Side-chain requirements of an antibody interface with Gar1

A surface that mixes exposed aromatic rings, lysines and open backbone poses a chemical problem: a binder must cover the nonpolar parts while replacing the hydrogen bonds that the polar parts make with water. Such a site occurs on the H/ACA RNA-protein complex protein Gar1 from a Candidatus Lokiarchaeota archaeon, approached here with an antibody Fv. Every structure and every effect on binding described below comes from a predictive model, and none is measured.

Target sequence: MNWYKLSLIHVGISNKDHSIFRAIKWNKSLEKIIKKPLFTQEYKKIGFIIDIFGPVDTPFISVKPTQTHELSPNNKYYVKGT

Starting design: VH: QVQLQQSGAELVRPGTSVKISCKASGYDFILTNIGWVKQRPGHGLEWIGDIMNVLLDTNYNEKFKGKATLTADTSSSTAYMQLSSLTSEDSAVYFCATDVDDNTYWGQGTTLTVSS VL: DIQMTQSSSSFSVSLGDRTTITCKASEDIGGELAWFQQKPGNAPRLLISGASNLQTGVPSRFSGSGSGKDYTLSITSLQTEDVATYYCQQNASPIGTFGGGTKLEIK

Modelled complex:
Amino acid sequence: MNWYKLSLIHVGISNKDHSIFRAIKWNKSLEKIIKKPLFTQEYKKIGFIIDIFGPVDTPFISVKPTQTHELSPNNKYYVKGT
Amino acid sequence: QVQLQQSGAELVRPGTSVKISCKASGYDFILTNIGWVKQRPGHGLEWIGDIMNVLLDTNYNEKFKGKATLTADTSSSTAYMQLSSLTSEDSAVYFCATDVDDNTYWGQGTTLTVSS
Amino acid sequence: DIQMTQSSSSFSVSLGDRTTITCKASEDIGGELAWFQQKPGNAPRLLISGASNLQTGVPSRFSGSGSGKDYTLSITSLQTEDVATYYCQQNASPIGTFGGGTKLEIK
Repeated sequence: MNWYKLSLIHVGISNKDHSIFRAIKWNKSLEKIIKKPLFTQEYKKIGFIIDIFGPVDTPFISVKPTQTHELSPNNKYYVKGT
Repeated sequence: QVQLQQSGAELVRPGTSVKISCKASGYDFILTNIGWVKQRPGHGLEWIGDIMNVLLDTNYNEKFKGKATLTADTSSSTAYMQLSSLTSEDSAVYFCATDVDDNTYWGQGTTLTVSS
Repeated sequence: DIQMTQSSSSFSVSLGDRTTITCKASEDIGGELAWFQQKPGNAPRLLISGASNLQTGVPSRFSGSGSGKDYTLSITSLQTEDVATYYCQQNASPIGTFGGGTKLEIK
């Protein structure tokens, strides 16, 4: 299983109660993470990636939370890739 | 036709460093992570760490931080593991591995012998 | 890190018998478990992913089960080519720890 480490800054909560993040470092090949679960640095699942939008090199990422809007203390997150 | 080809066996002295290569072919290298595994006789398999080729980020088992350094050259589809400050405890077979299409593919292994 | 324990390091089994190999995680891993087979001189081979998903080309006499912390690999009608060491690995975290291995021998 390929684990991807992402640096994401939490920027707010959408009208649909999704957590909105901005990726600091990005590659277009990472768009394949849509519908994958997002994990904190402590490997706790916090939601599912629903959409990736905005600037190509530093996109916004919309996450539907599983329960609450839990965040990683150091902006580091994980996704299981392909 | 997914293949991982590792560099050949190494015989080295304590206190030196060694760099083992893992050349990938038959799939899209950038979309995968390359993991590294240590196997000593009688000790089973130990996960060392992996490198995320898409961003060149790494994850290390805490046990191997400071011992192993993982890098990759995406232009040659090759991952590398450098082991530093070698001791007899580093004598082992080292494997690289990757997950492609719900299967795991392994290199053939590289035997490292650290001898004084 | 999540520790993986395989309680038996080795045991002997007769040809044609059913055998099971167990693997226990230090915490709930939600079925994120793989089973590997390794023969001497070779790299490991993936048999089962996701606790129960048999890989293409692996004989149907192999099966996996379990949930939470407790997982098993089952081999029915043991064959001579099944003599090997079997490892579990968790993939519930980026630090994919292995069990200590279970060596299967023929009586």

Residues are numbered sequentially along each chain, not by an antibody convention. Antibody residues are marked heavy-chain or light-chain, and their contact partners belong to the target. Each mutant is built on, and compared with, the best design so far.

Heavy-chain Val54Asp + Leu55Phe, in CDR-H2, is predicted to destabilize the complex. The valine lies against target Asn27 and Leu30, whereas the aspartate only grazes Tyr4. The phenylalanine keeps the leucine's contacts with Lys25 and Trp26 but loses Leu30 and a backbone hydrogen bond to Lys25. Uncovering the nonpolar Leu30 is a plausible cost, and the starting design is retained.

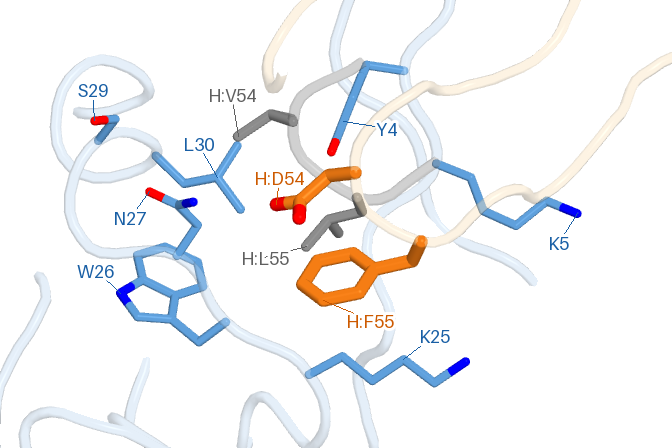
Heavy-chain Val54Asp + Leu55Phe near target Lys25, Trp26, Asn27 and Leu30, with old side chains gray, new ones orange and target residues blue. Dashes in these pictures mark polar contacts in a single prediction; the text goes by what most predictions agree on, which may be fewer bonds.

Heavy-chain Asn33Phe + Asp57Ser + Asn59Asp is predicted to bind much worse. In the starting design, heavy-chain Asn33 of CDR-H1 hydrogen-bonds to target Asn2 and the backbone of Trp3, Asn59 bonds to Tyr78, and Asp57 is peripheral. The model cannot place the mutant reliably, so its contacts are unknown. A phenyl ring cannot reproduce an amide's hydrogen bonds, which may contribute.

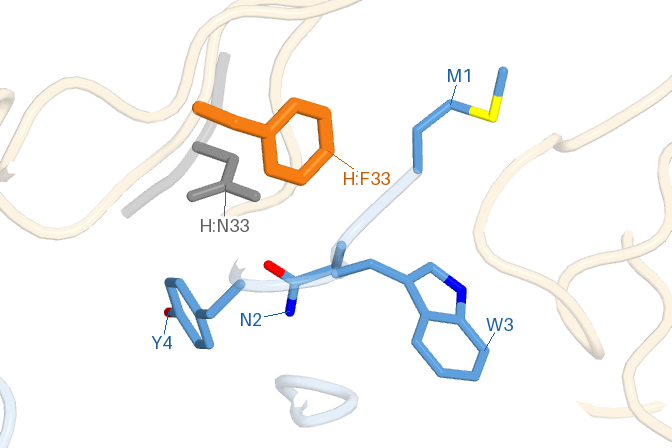
Heavy-chain Asn33Phe with target Met1, Asn2, Trp3 and Tyr4.

Heavy-chain Asp57Trp + light-chain Ser93Leu is strongly disfavored by the calculation. The aspartate sits at the fringe of target Lys5 and Lys25, while the serine, in CDR-L3, rests on Tyr43 and makes a backbone hydrogen bond to Trp3. Both replacements add nonpolar bulk, and the first removes a negative charge near lysines, but no dependable binding geometry emerges to show which matters.

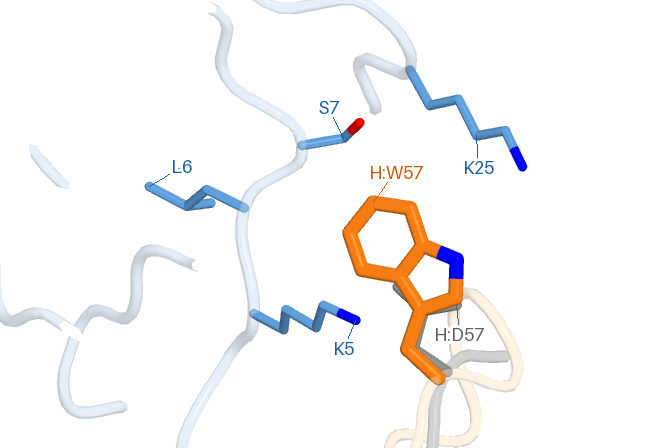
Heavy-chain Asp57Trp with target Lys5, Leu6, Ser7 and Lys25.

With light-chain Asn91Met + Ala92Trp + Pro94Phe, predicted affinity is much lower. The original asparagine touches target Met1 and hydrogen-bonds to Trp3 and Lys80, the alanine makes little contact, and the proline lies against Trp3, Tyr43 and Tyr78. The mutant's position on the target is unresolved. Larger hydrophobic groups might seem suited to these rings, but together they may overfill the space around CDR-L3.

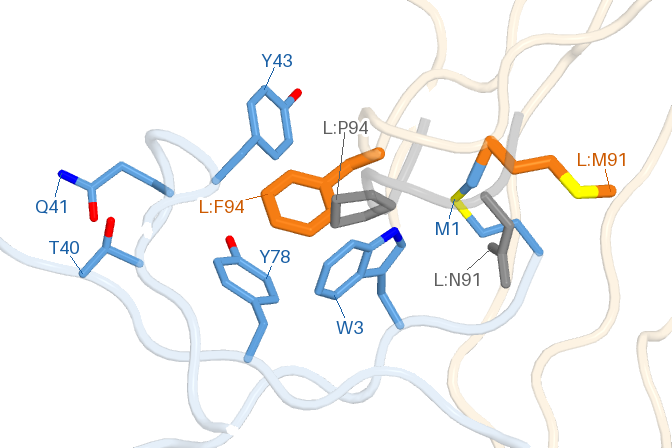
Light-chain Asn91Met + Pro94Phe with target Met1, Trp3, Tyr43 and Tyr78.

Heavy-chain Thr32Tyr + light-chain Ser93Asn is predicted to stabilize the complex and becomes the best design so far. The tyrosine brushes target Asn2, as the threonine does, and also just reaches Thr82. The asparagine preserves the serine's backbone bond to Trp3 and its contact with Tyr43. Since heavy-chain Asn33 loses its packing against Asn2 and light-chain Asn91 its bond to Trp3, the contacts do not readily explain the gain.

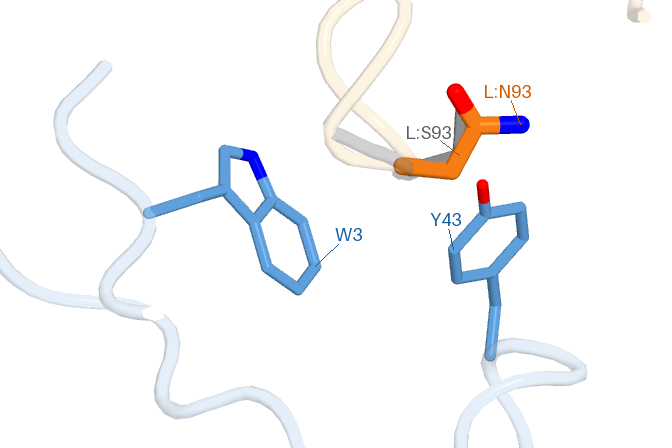
Light-chain Ser93Asn with target Trp3 and Tyr43.

Heavy-chain Tyr32Thr + light-chain Gly30Arg + Pro94Glu is predicted to be highly deleterious. The restored threonine and the new arginine hardly engage the target. The glutamate hydrogen-bonds to Tyr43 and Tyr78 and still lies against Tyr78, but gives up the proline's packing on Trp3 and Tyr43. Heavy-chain Asp57 switches its salt bridge from Lys5 to Lys25, and heavy-chain Asn33 and Thr58 lose backbone bonds. The new polar contacts apparently fail to repay these losses.

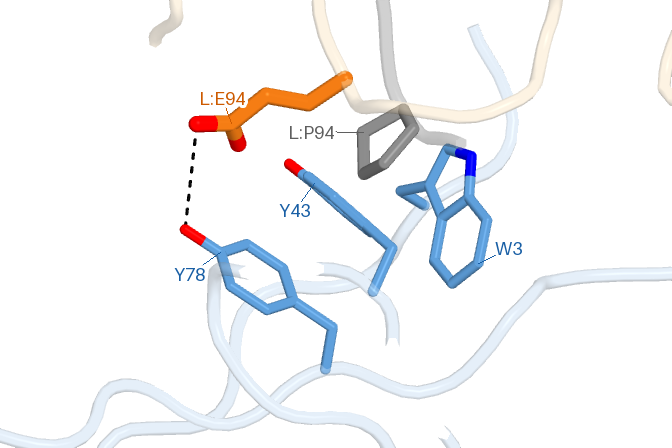
Light-chain Pro94Glu with target Trp3, Tyr43 and Tyr78.

Light-chain Asn91Glu + Ala92Ser + Asn93Pro is predicted to bind better, and all three replacements are carried forward. The proline lies against target Trp3, Tyr43 and Tyr78, where the asparagine packs only against Tyr43, and the serine settles on Tyr43 as well. The glutamate keeps the contact with Met1 and trades a backbone bond to Lys80 for one to Trp3, making up for the bond lost at position 93.

The heavy chain also adjusts: Tyr32 packs against target Thr82, and Leu31 and Val54 gain backbone bonds to Asn2 and Asn27, although Asp57 loses its salt bridge to Lys5 and Asp99 its backbone bond to Asn2. Proline suits aromatic faces and stiffens a loop, which offers a reasonable explanation, but its share of the gain is not isolated.

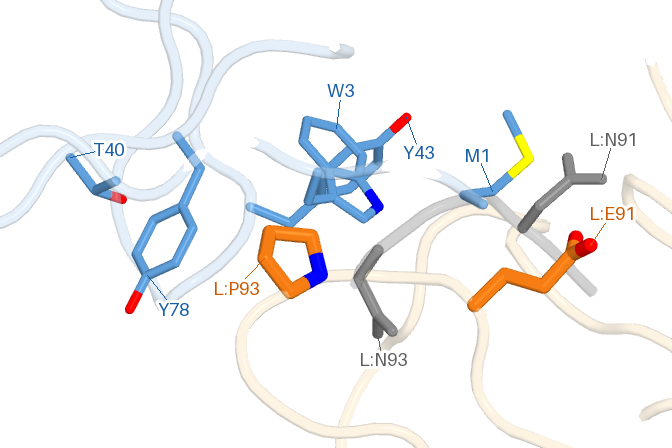
Light-chain Asn91Glu + Asn93Pro with target Met1, Trp3, Tyr43 and Tyr78.

The calculation heavily disfavors light-chain Gly30Tyr + Glu91Ile + Pro93Trp. The glycine is marginal to target Tyr43, but the glutamate and proline together engage Met1 and the aromatic cluster. No trustworthy arrangement is found for the mutant. An indole may be too large for the space that proline fills, and the branched isoleucine could also distort the loop.

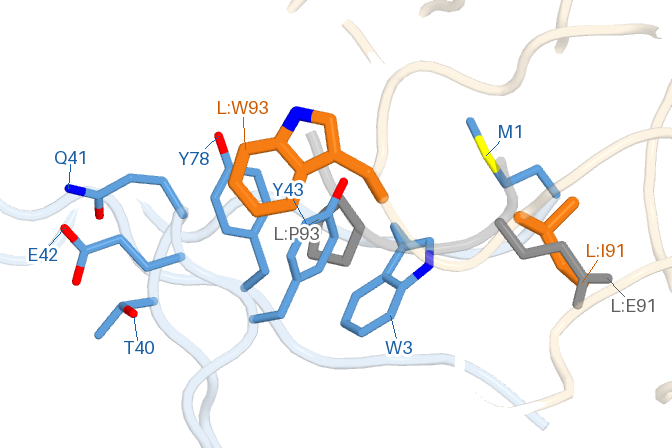
Light-chain Glu91Ile + Pro93Trp with target Met1, Trp3, Tyr43 and Tyr78.

Heavy-chain Ile30Asn + Leu55Phe + light-chain Pro93Trp is predicted to destabilize the complex severely, leaving its geometry uncertain. The isoleucine has no persistent partner, whereas the leucine covers target Lys25, Trp26, Asn27 and Leu30, and the proline covers the aromatic cluster. Both aromatic replacements recur from earlier disfavored mutants, which suggests a poor fit without establishing either as the cause.

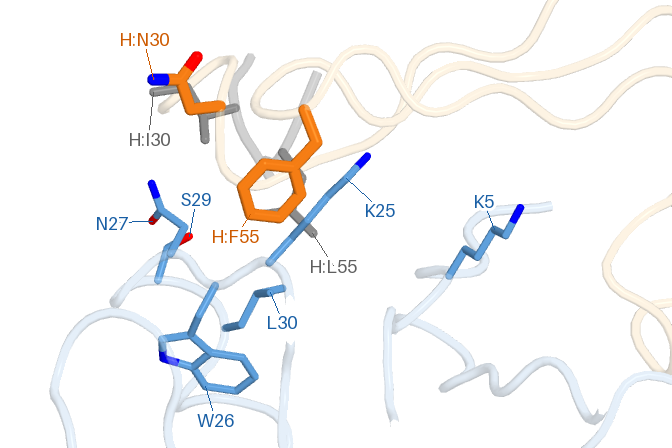
Heavy-chain Ile30Asn + Leu55Phe with target Lys25, Trp26, Asn27 and Leu30.

For heavy-chain Tyr32Leu + Leu56Trp + Asp99Phe, predicted affinity is far lower. The leucine loses the tyrosine's contacts with target Asn2 and Thr82, and the tryptophan merely skims Lys25 from a previously unengaged position. In CDR-H3, the phenylalanine lies against Met1 and Asn2 and makes a backbone bond to Asn2, but lacks the aspartate's bond to the Met1 backbone. Heavy-chain Leu31 and Asn33 also lose backbone bonds to Asn2, so added packing seems a poor substitute for this polar network.

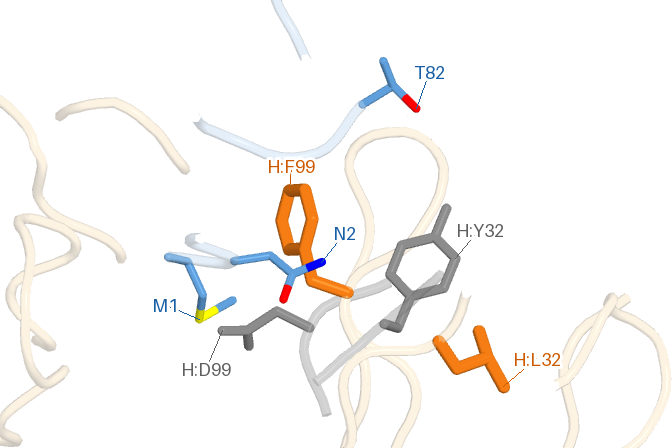
Heavy-chain Tyr32Leu + Asp99Phe with target Met1, Asn2 and Thr82.

Heavy-chain Leu31Lys + light-chain Glu32Gln is predicted to bind worse. The lysine retains the backbone bonds to target Asn2 and Tyr4 and reaches Thr82, but brings a positive charge close to target Lys32. The glutamine, in CDR-L1, stays against Tyr43 yet loses the glutamate's hydrogen bond to it and the salt bridge to Lys80. Both changes make the antibody more positive beside target lysines, a likely electrostatic penalty.

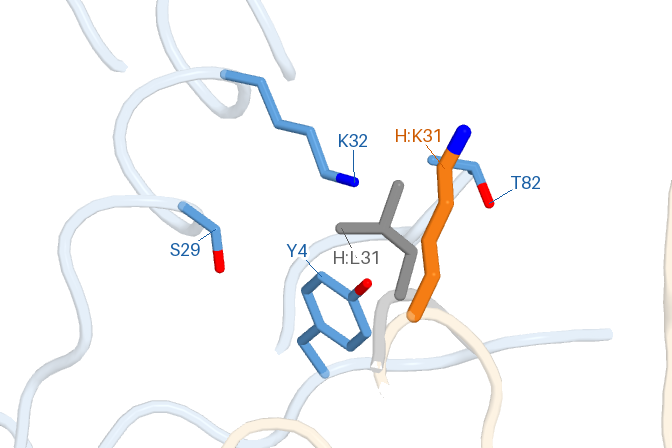
Heavy-chain Leu31Lys with target Tyr4, Ser29, Lys32 and Thr82.

Heavy-chain Tyr32Ile + Leu55Met + light-chain Ile29Leu is predicted to be deleterious. The methionine keeps all the leucine's partners, light-chain position 29 remains at the edge of target Tyr43, and heavy-chain Asp57 regains its salt bridge to Lys5. The evident loss is at heavy-chain position 32, where isoleucine no longer holds Asn2 or Thr82, perhaps because it lacks the reach of tyrosine.

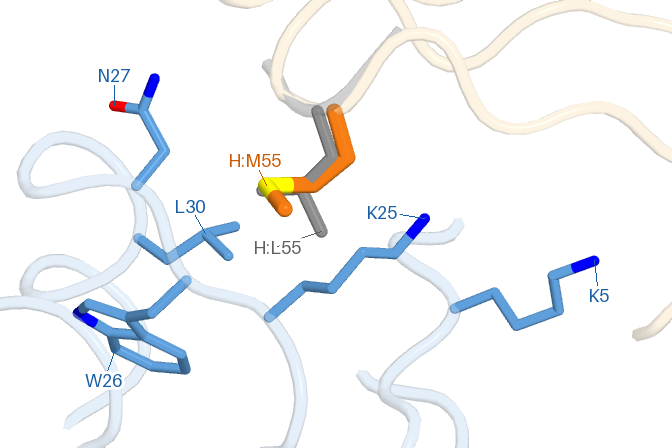
Heavy-chain Leu55Met with target Lys25, Trp26, Asn27 and Leu30.

Heavy-chain Leu55Pro + Asp57Asn + light-chain Ser92His is predicted to bind far worse, and the model settles on no clear complex. Proline would probably shorten the reach toward target Trp26 and Leu30 and constrain the CDR-H2 backbone. The other replacements neutralize a charge on the outskirts of Lys5 and enlarge a small residue lying against Tyr43. These effects cannot be separated.

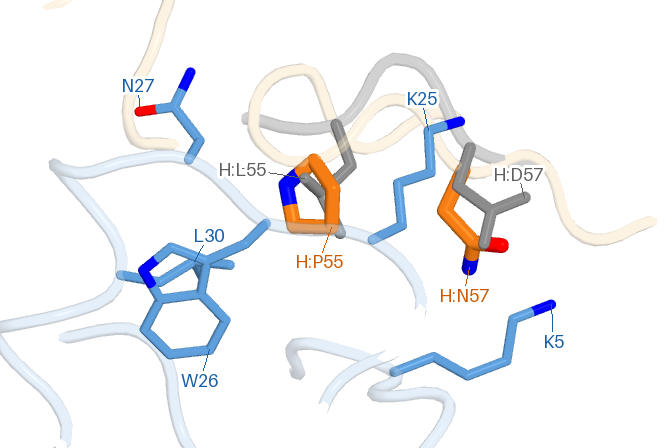
Heavy-chain Leu55Pro + Asp57Asn, superimposed on the earlier design's pose, with target Lys5, Lys25, Trp26 and Leu30.

Heavy-chain Asn33Phe + Leu55Tyr + Asp99Ile is likewise strongly disfavored by the calculation. It removes the side chains that bond to the backbone of target Trp3 and Met1, and puts a ring where leucine meets Trp26 and Leu30. The new contacts cannot be assigned with confidence, but covering backbone polar groups without supplying partners is expected to be costly.

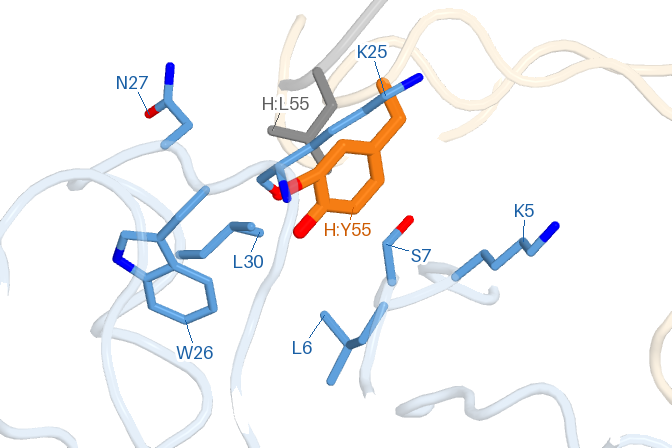
Heavy-chain Leu55Tyr with target Lys25, Trp26, Asn27 and Leu30.

Predicted affinity is much lower with heavy-chain Tyr32Gly + Asn33Gln + light-chain Ser92Ala. Glycine abandons target Asn2 and Thr82, while alanine keeps the serine's contact with Tyr43. The longer glutamine bonds to the backbone of Met1 and Trp3 and touches Asn2, but loses the backbone bond to that residue. Heavy-chain Leu31 and Val54 also lose their bonds to Asn2 and Asn27, suggesting that the changes in CDR-H1 unsettle the surrounding interface.

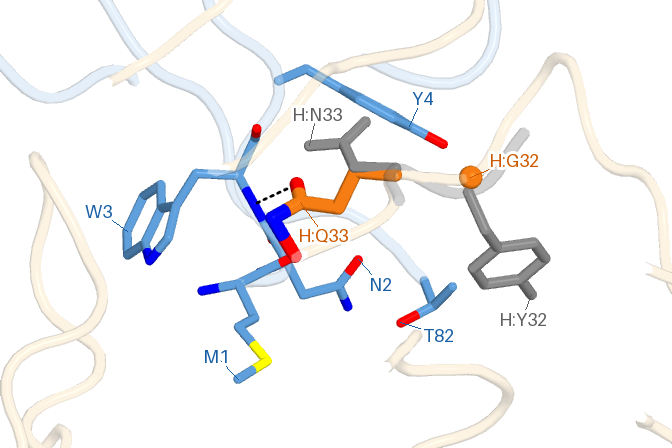
Heavy-chain Tyr32Gly + Asn33Gln with target Met1, Asn2, Trp3 and Thr82.

Heavy-chain Leu55Met + Asp99Glu is predicted to destabilize the complex greatly. Methionine again preserves the leucine's contacts. Glutamate keeps the aspartate's charge but loses its hydrogen bond and packing with target Met1, and heavy-chain Leu31 loses its bond to Asn2. The extra methylene probably misplaces the carboxylate, although a cost from the methionine cannot be excluded.

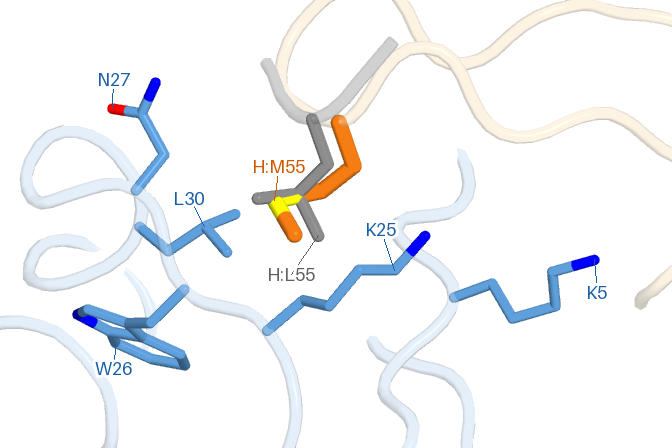
Heavy-chain Leu55Met with target Lys5, Lys25, Trp26, Asn27 and Leu30.

The best design overall carries heavy-chain Thr32Tyr + light-chain Asn91Glu + Ala92Ser + Ser93Pro. It is predicted to bind far better than the starting design, and its interface is modelled with confidence.

Final design: VH: QVQLQQSGAELVRPGTSVKISCKASGYDFILYNIGWVKQRPGHGLEWIGDIMNVLLDTNYNEKFKGKATLTADTSSSTAYMQLSSLTSEDSAVYFCATDVDDNTYWGQGTTLTVSS VL: DIQMTQSSSSFSVSLGDRTTITCKASEDIGGELAWFQQKPGNAPRLLISGASNLQTGVPSRFSGSGSGKDYTLSITSLQTEDVATYYCQQESPPIGTFGGGTKLEIK

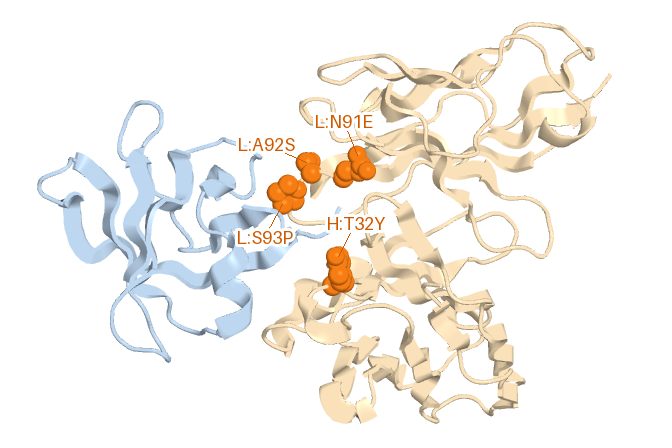
The final complex, with the target pale blue, the antibody pale orange and side chains that differ from the start as orange spheres.

Because the replacements come in groups, the preferences at single positions remain inferences. At the start of the target chain, the predictions favor short polar side chains, heavy-chain Asn33 and Asp99, bonded to the backbone of Trp3 and Met1, with heavy-chain Tyr32 spanning Asn2 and Thr82. Heavy-chain Leu31, Met52 and Thr58 hold the same stretch through Lys5. The patch around target Trp26 and Leu30 appears to suit the aliphatic heavy-chain Val54 and Leu55.

Against target Trp3, Tyr43 and Tyr78, the predictions favor compact residues, light-chain Ser92, Pro93 and Pro94, with light-chain Glu91 beside Met1 and light-chain Glu32 paired with Lys80. They disfavor combinations that crowd CDR-L3 with large hydrophobic groups, put rings at heavy-chain position 55, lengthen or remove the polar groups at heavy-chain positions 33 and 99, or make the antibody more positive near target Lys32 and Lys80.